Side-chain recognition between a minibinder and a bacterial toxin

The target was a bacterial toxin, or possibly one domain of it: MDIHHTARRHGIDDETILHAINHALTVIDLEPDADPPKVLAIGPDHAGNLLEIVWLELAEGAELVIHAMPLRQVFYDLLGPPREDTL

The starting minibinder was: SRERSERRVRINLENRRPWAETVLRRDFPGMSDAEVRRVVDEMMREMREKARSPREAMAIFLRHMRELAQ

This is the structural model for those sequences.
């Protein structure tokens, strides 16, 4: 799995990106009809903080990470309850 | 065989265990290794029995965390 420079925009280093992918809690075929197809993984950094990571599925099983950042609220509905109580 | 384009969502319970252990040690640093294992074993058992989605698995985890914080 290769890491494109755009995946580094938010300051997550390559080792942390790969760690989060290898320990992903959830993997979603985000845009299976795209060319190339896009996959979303939600996985932790070494401290347990969740990251959102997107890679492209290229030819011959090659994979290219194009985005990595702290998990945004829009994706929390894919994991579980709201981040804060309404009370 | 993989020309299909459907969206799939996969839960990885094997990865949820070490993650839950990491968060417990971070948020409850006074817990012994035995206590961490016992709590994580119980939440993993509940997830295997009840969770049908990543959302349900996370809800189970968060409920156990809230109970520990009381």
């Amino acid at each position: 799995m290769d890491i494109h420079h755009t995946a580094r925009r938010h300051g997550i280093d390559d080792e942390t990106i790969l760690h989060a992918i290898n320990h992903a809690l959830t993997v979603i075929d985000l845009e299976p009809d795209a060319d190339p197809p896009k996959v979303l993984a939600i996985g932790p950094d070494h401290a347990g903080n969740l990251l959102e990571i997107v890679w492209l599925e290229l030819a011959e099983g090659a994979e290219l990470v194009i985005h990595a950042m702290p998990l945004r609220q829009v994706f929390y509905d894919l994991l579980g309850p709201p981040r804060e109580d309404t009370l | 065989s993989r020309e299909r384009s459907e969206r799939r969502v996969r839960i990885n319970l094997e990865n949820r265990r070490p993650w839950a252990e990491t968060v417990l040690r971070r948020d409850f640093p006074g817990m012994s290794d035995a206590e961490v294992r016992r709590v994580v074993d119980e939440m993993m058992r509940e997830m295997r029995e009840k969770a049908r989605s990543p959302r349900e698995a996370m809800a189970i985890f968060l409920r156990h965390m809230r109970e520990l914080a009381q």

All structures and binding outcomes described here were predicted by computation, and none was measured.

(1) The first mutant combined N15S and P54N. In the starting binder, N15 of helix 2 hydrogen-bonded to the backbone of target N22, H23 and A24, while P54 of helix 4 rested against target T26 and L79. Predicted binding was much weaker, and the starting sequence remained the working design. The mutant could not be placed reliably on the target. Two separate anchors may have been disturbed, but their shares in the loss could not be told apart.

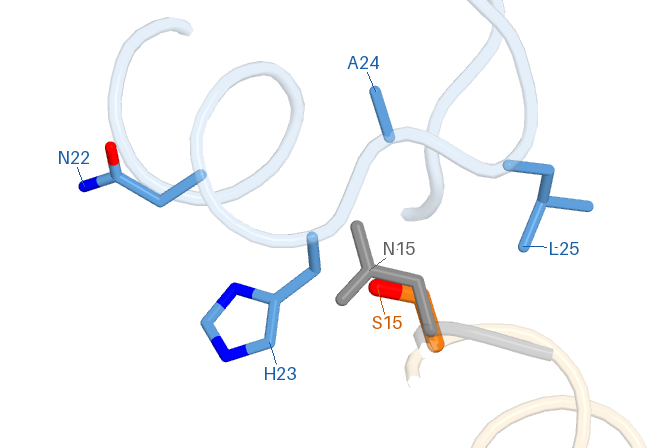
The N15S site, with the old side chain in gray, the new one in orange and target N22, H23, A24 and L25 in blue. In every panel, a dashed line is a polar contact in that particular model; only those that persist from model to model count as bonds in the text.

(2) W19F altered a helix 2 tryptophan that lay against target L25, P44, G48 and L50 and hydrogen-bonded to the G48 backbone. Predicted affinity decreased, so W19 stayed. Phenylalanine reached the same residues but, lacking the indole NH, made no hydrogen bond. The binder shifted, and its R8 lost backbone pairing with target D29, suggesting that the indole helped to position the whole interface.

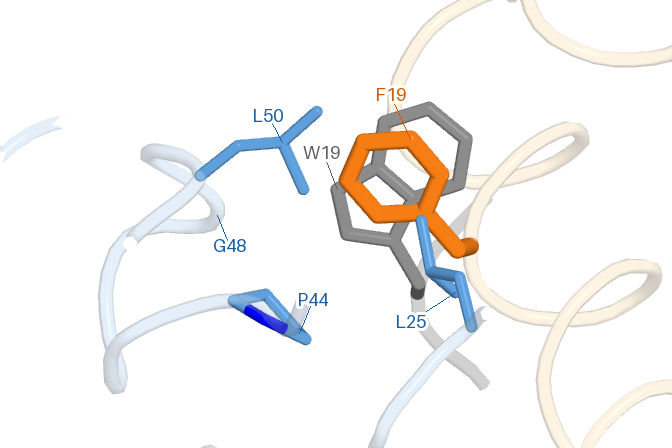
W19F among target L25, P44, G48 and L50.

(3) R7K replaced a helix 1 arginine that touched target I28 and hydrogen-bonded to the backbone of target L30. Predicted binding was essentially unchanged, and the edit was not adopted. Lysine merely grazed target D29, so the arginine's contacts appeared to be dispensable.

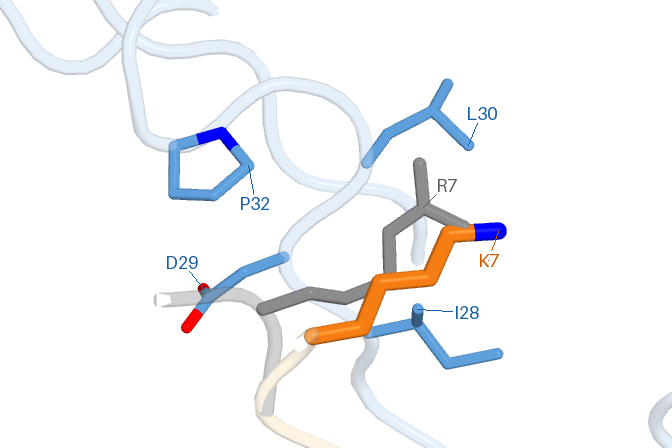
R7K near target I28, D29, L30 and P32.

(4) T22D put a carboxylate on helix 2, where threonine had brushed the target loop of H46, A47 and G48. The mutant was predicted to bind more weakly and was set aside. Aspartate found no lasting partner, and binder R26 lost its bond to the backbone of target A47. A negative charge may have been poorly suited to the backbone carbonyls of this loop.

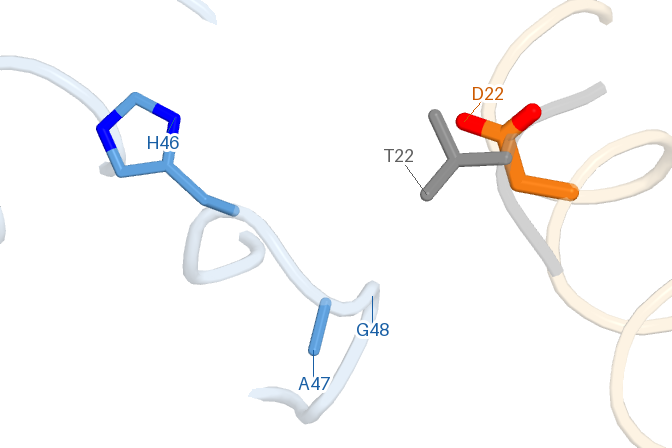
T22D beside target H46, A47 and G48.

(5) V9M and T22Y changed the binder's strand valine, which leaned on target I28, and the threonine at the edge of the target loop. A large decrease in predicted affinity followed, and neither edit was kept. Y22 reached target A47, but M9 held no steady contact. The binder moved, breaking the backbone bonds from its R8 and R10 to target D29 and V27. Disrupted strand pairing was the likely cause, though either edit could have triggered it.

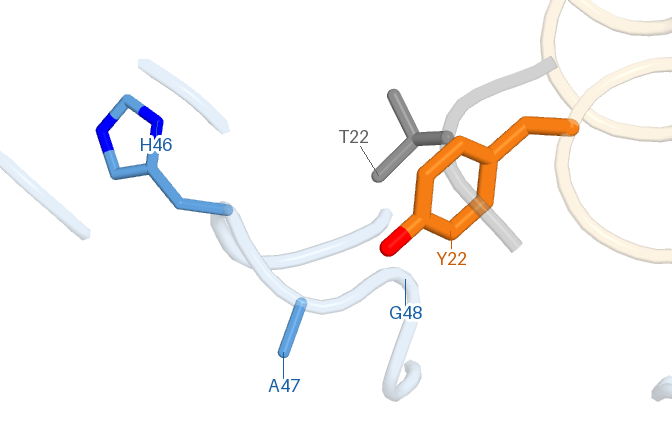
T22Y with target H46, A47 and G48.

(6) S5A was paired with M58L. Binder S5 had touched target P32, and M58, in helix 4, had touched target L79. Predicted binding was far weaker than for the working design. L58 still met L79, but A5 disengaged, and in the shifted pose binder V9 left target I28 while P54 and R55 lost interactions with target L79. Either the missing hydroxyl or the branched leucine might have unsettled the fit.

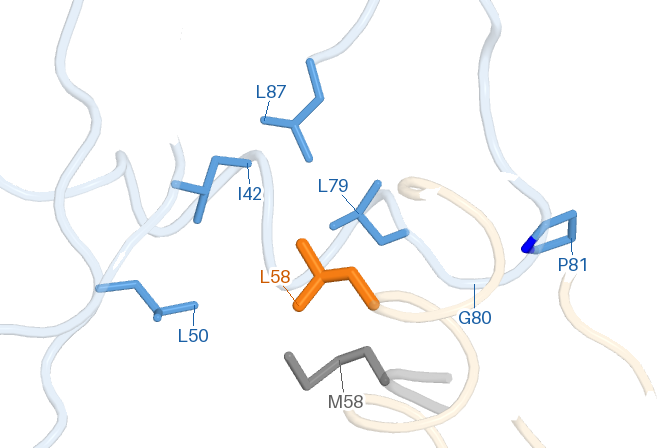
M58L with target residues including I42, L50, L79 and G80.

(7) R7K returned alongside N12M. Binder R7 had contacted target I28 and L30, and the loop residue N12 had lain against target L25, pairing with it backbone to backbone. Predicted affinity fell, and both edits were dropped. K7 had no stable contact, M12 only skimmed L25, and the displaced binder lost its backbone bonds to target V27 and D29. Since R7K alone had been neutral, N12M or the combination was probably responsible.

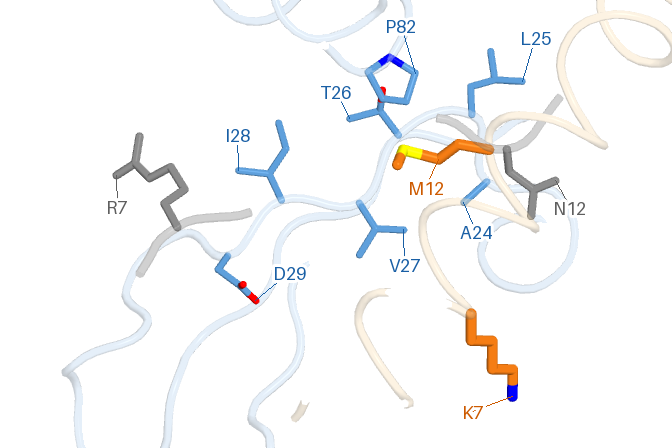
N12M and R7K along target residues A24 to D29.

(8) W19L and L62H replaced the binder tryptophan seated among target L25, P44, G48 and L50, and a helix 4 leucine with no regular target contact. The pair made predicted binding much weaker and was discarded. No dependable pose emerged. Leucine lacks both the breadth and the hydrogen-bond donor of an indole, which would fit the W19F result, but H62 could also have disturbed the binder's own fold.

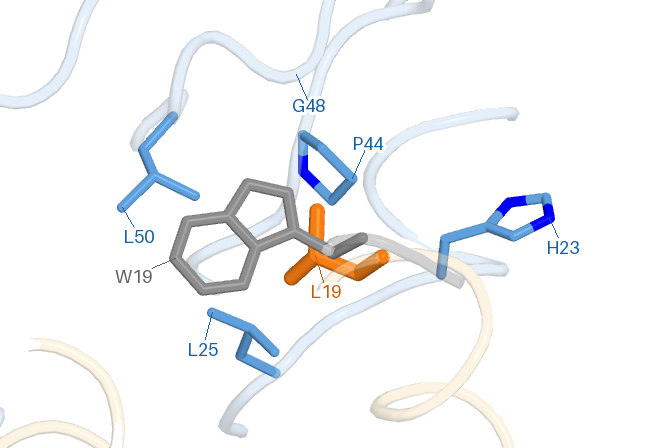
W19L with target H23, L25, P44, G48 and L50.

(9) N15L exchanged the binder amide that bonded to the backbone of target N22, H23 and A24 for a hydrocarbon of similar size. Predicted affinity decreased, and asparagine was retained. Leucine still touched H23 but made none of the hydrogen bonds. This site, at the end of a target helix, seemed to need a polar partner for its exposed backbone.

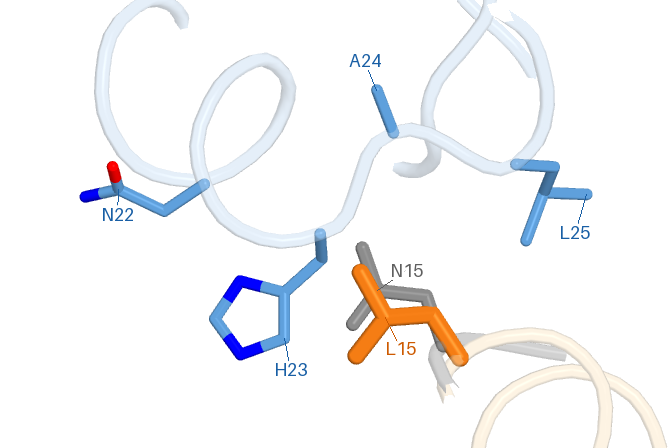
N15L facing target N22, H23, A24 and L25.

(10) S5E placed a longer, charged side chain where the helix 1 serine had met target P32. This mutant had weaker predicted binding and was not pursued. Glutamate formed no persistent contact, and binder R55 lost its backbone bond to target L79. Alanine had also lost the P32 contact, hinting at a preference for serine, although the distant effect had no evident explanation.

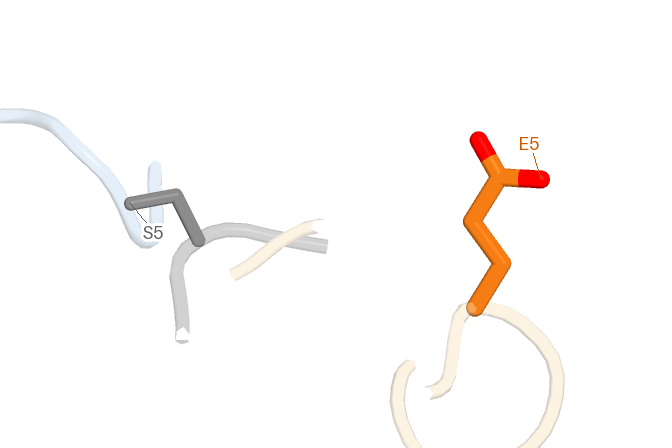
S5E, with the old binder laid onto the new pose and no target residue near enough to draw.

(11) R16V shortened a helix 2 arginine that lay against target L25 and hydrogen-bonded to target T26. Predicted affinity stayed about level, leaving the working design as it was. Valine scarcely reached L25, and binder R10 lost its hold on target V27. Arginine apparently offered little net benefit here, though the contacts did not explain why these losses were tolerated.

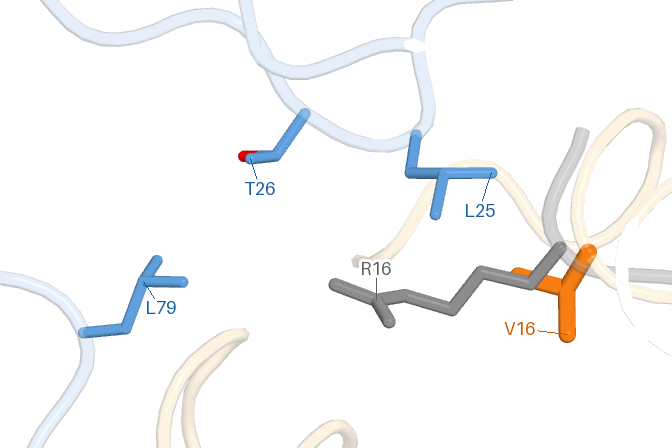
R16V near target L25, T26 and L79.

(12) R16W and E56W introduced two tryptophans, one for the arginine contacting target L25 and T26, the other for a helix 4 glutamate with no steady target partner. Predicted binding was stronger, and this mutant became the working design. W16 lay against L25 and hydrogen-bonded to its backbone, while W56 met target P81 and P82. Binder R10 and N12 also gained hydrogen bonds to target T26 and A24, respectively. Either indole could plausibly have helped, and this mutant alone could not distinguish them.

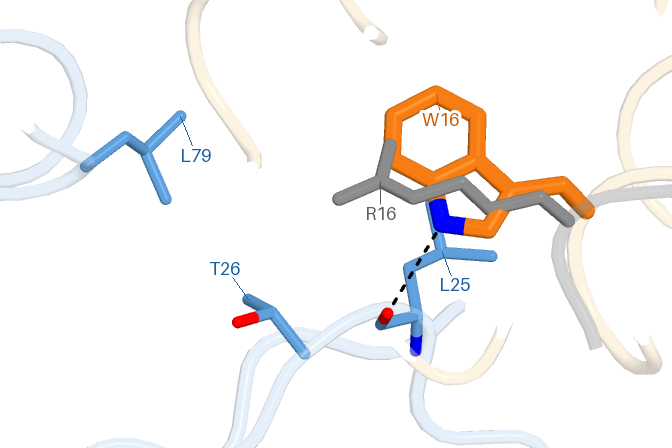
R16W near target L25, T26 and L79.

(13) P54L replaced the binder proline that sat against target T26 and L79. Relative to the new working design, predicted affinity decreased, so proline stayed. Leucine touched the same residues, leaving the result unexplained by contacts. Proline's compact, rigid ring may have suited this part of helix 4, an idea also compatible with the mutant carrying P54N.

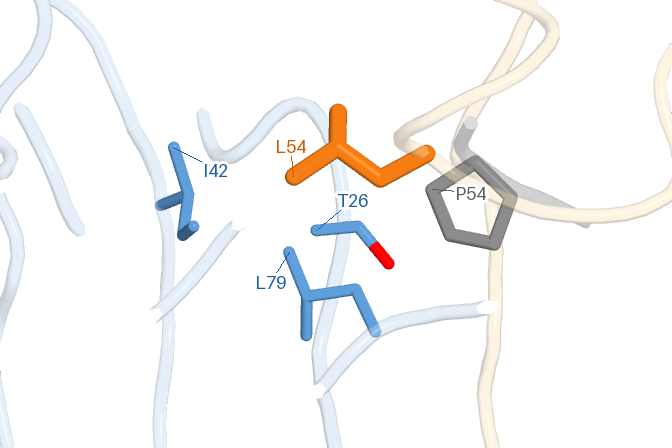
P54L with target T26, I42 and L79.

(14) N15H and W16Y changed neighbors on helix 2. N15 now touched target H23 and A24 and bonded to the A24 backbone, while W16 engaged target L25. There was no clear change in predicted binding, and neither edit was carried forward. H15 hydrogen-bonded to the backbone of both H23 and A24, whereas Y16 kept the L25 contact without the hydrogen bond. Both edits may have been tolerated, or a gain at one may have offset a loss at the other.

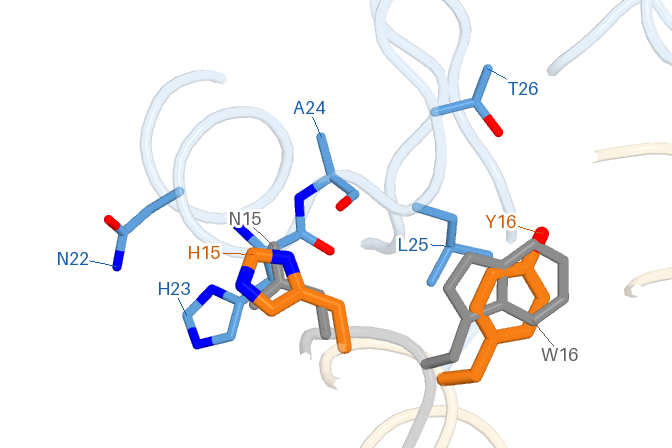
N15H and W16Y along target residues N22 to T26.

(15) N15S was next made alone, shortening the binder residue that contacted target H23 and A24. Predicted binding weakened, and N15 remained. Serine preserved the bond to the A24 backbone but rested against target L25 instead of H23 and A24. Taken with the leucine and histidine mutants, this suggested that the position needed both hydrogen bonding and enough reach to cover the end of the target helix.

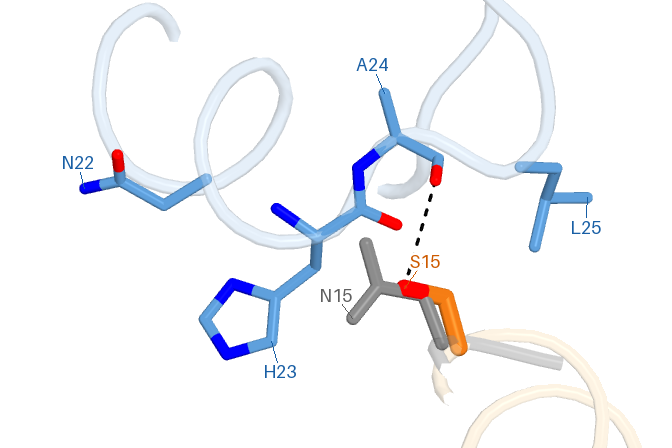
N15S beside target N22, H23, A24 and L25.

(16) V9F was combined with R26Y. Binder V9 had rested on target I28, and R26, in helix 2, had hydrogen-bonded to target N49 and the backbone of target A47. Predicted affinity decreased sharply, and the working design was retained. F9 still met I28, but Y26 had no lasting contact. Loss of the arginine's bonds was a plausible cause, although a cost from the bulkier F9 could not be excluded.

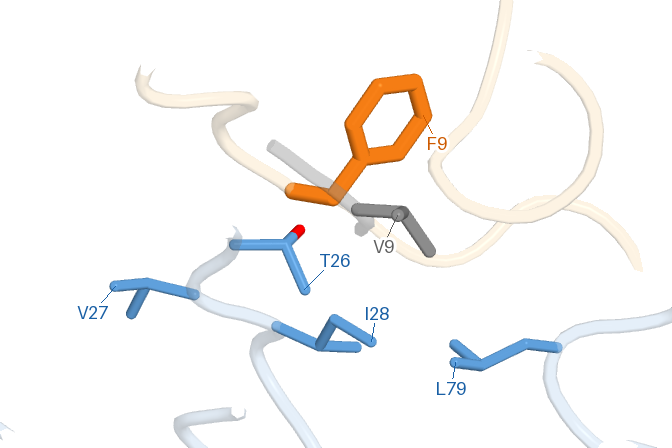
V9F with target T26, V27, I28 and L79.

(17) W56E restored the binder's original glutamate in place of the tryptophan lying against target P81 and P82. Predicted affinity increased, and the mutant became the working design. E56 made no steady target contact, and binder R8 and R55 lost packing against target D29 and G80, respectively, so the contacts did not account for the gain. A charged residue may simply have suited an exposed helical position better. The reversion also singled out R16W as the beneficial edit of mutant 12.

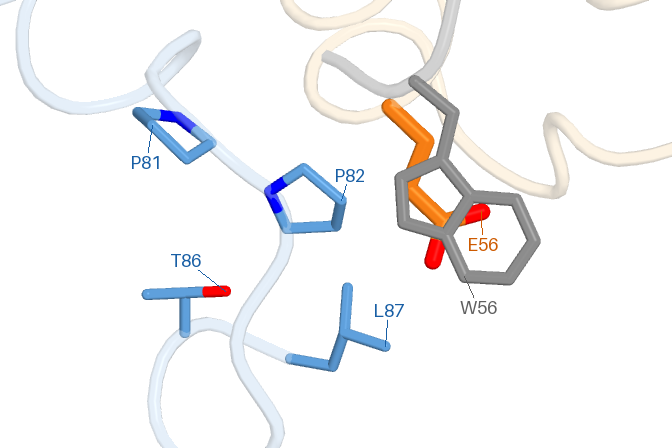
W56E near target P81, P82, T86 and L87.

(18) I11V and N12D altered the end of the binder's strand and the following loop. I11 had only brushed target L25, while N12 had paired with the L25 backbone and hydrogen-bonded to that of target A24. Predicted binding was much weaker, and both edits were rejected. V11 still grazed L25 and D12 kept the backbone pairing, but the A24 bond disappeared. An aspartate side chain cannot donate to a carbonyl as asparagine can, which may explain the loss, although I11V was never tested separately.

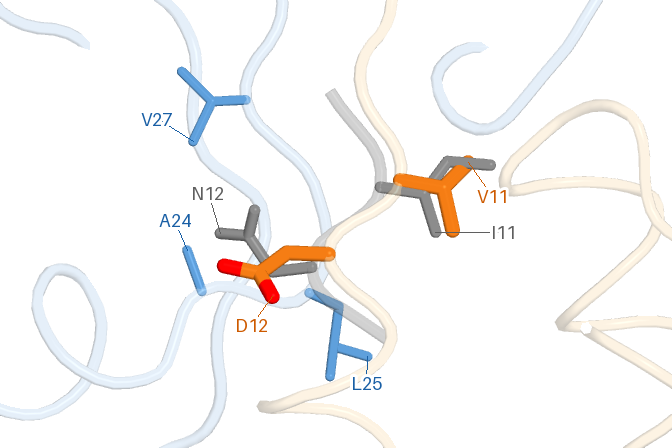
N12D and I11V with target A24, L25 and V27.

The best design overall was mutant 17, which differed from the start only by R16W yet had much stronger predicted binding: SRERSERRVRINLENWRPWAETVLRRDFPGMSDAEVRRVVDEMMREMREKARSPREAMAIFLRHMRELAQ

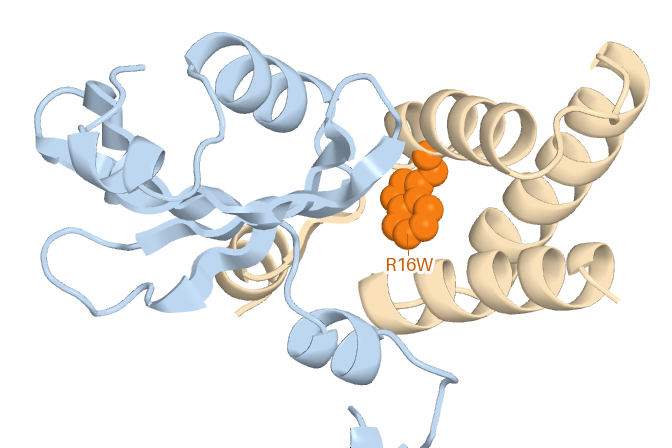
The whole final complex, with the target in pale blue, the binder in pale orange and the R16W side chain as orange spheres.

Against this target, the predictions favored a binder that satisfied exposed backbone groups while covering the nonpolar side chains beside them. Binder R8, R10 and N12 paired through their backbones with D29, V27 and L25 of the target strand, and binder V9 rested on target I28. Tryptophan was favored at binder positions 16 and 19, where each indole combined contact with target L25 and a hydrogen bond to the target backbone, though tyrosine at 16 was tolerated alongside H15.

Around these, the predictions favored hydrogen-bond donors on the binder: asparagine at 12, asparagine or possibly histidine at 15, and arginine at 26, reaching target A47 and N49. Binder P54, R55 and M58 covered target L79, with proline preferred at 54. The evidence for positions 9, 12, 26 and 58 came only from paired edits and was less certain.

The predictions disfavored smaller side chains at binder position 19, leucine or serine at 15, acidic residues at 5, 22 and probably 12, and most edits that loosened the strand pairing. They also preferred glutamate to tryptophan at 56, where touching more of the target did not mean stronger predicted binding.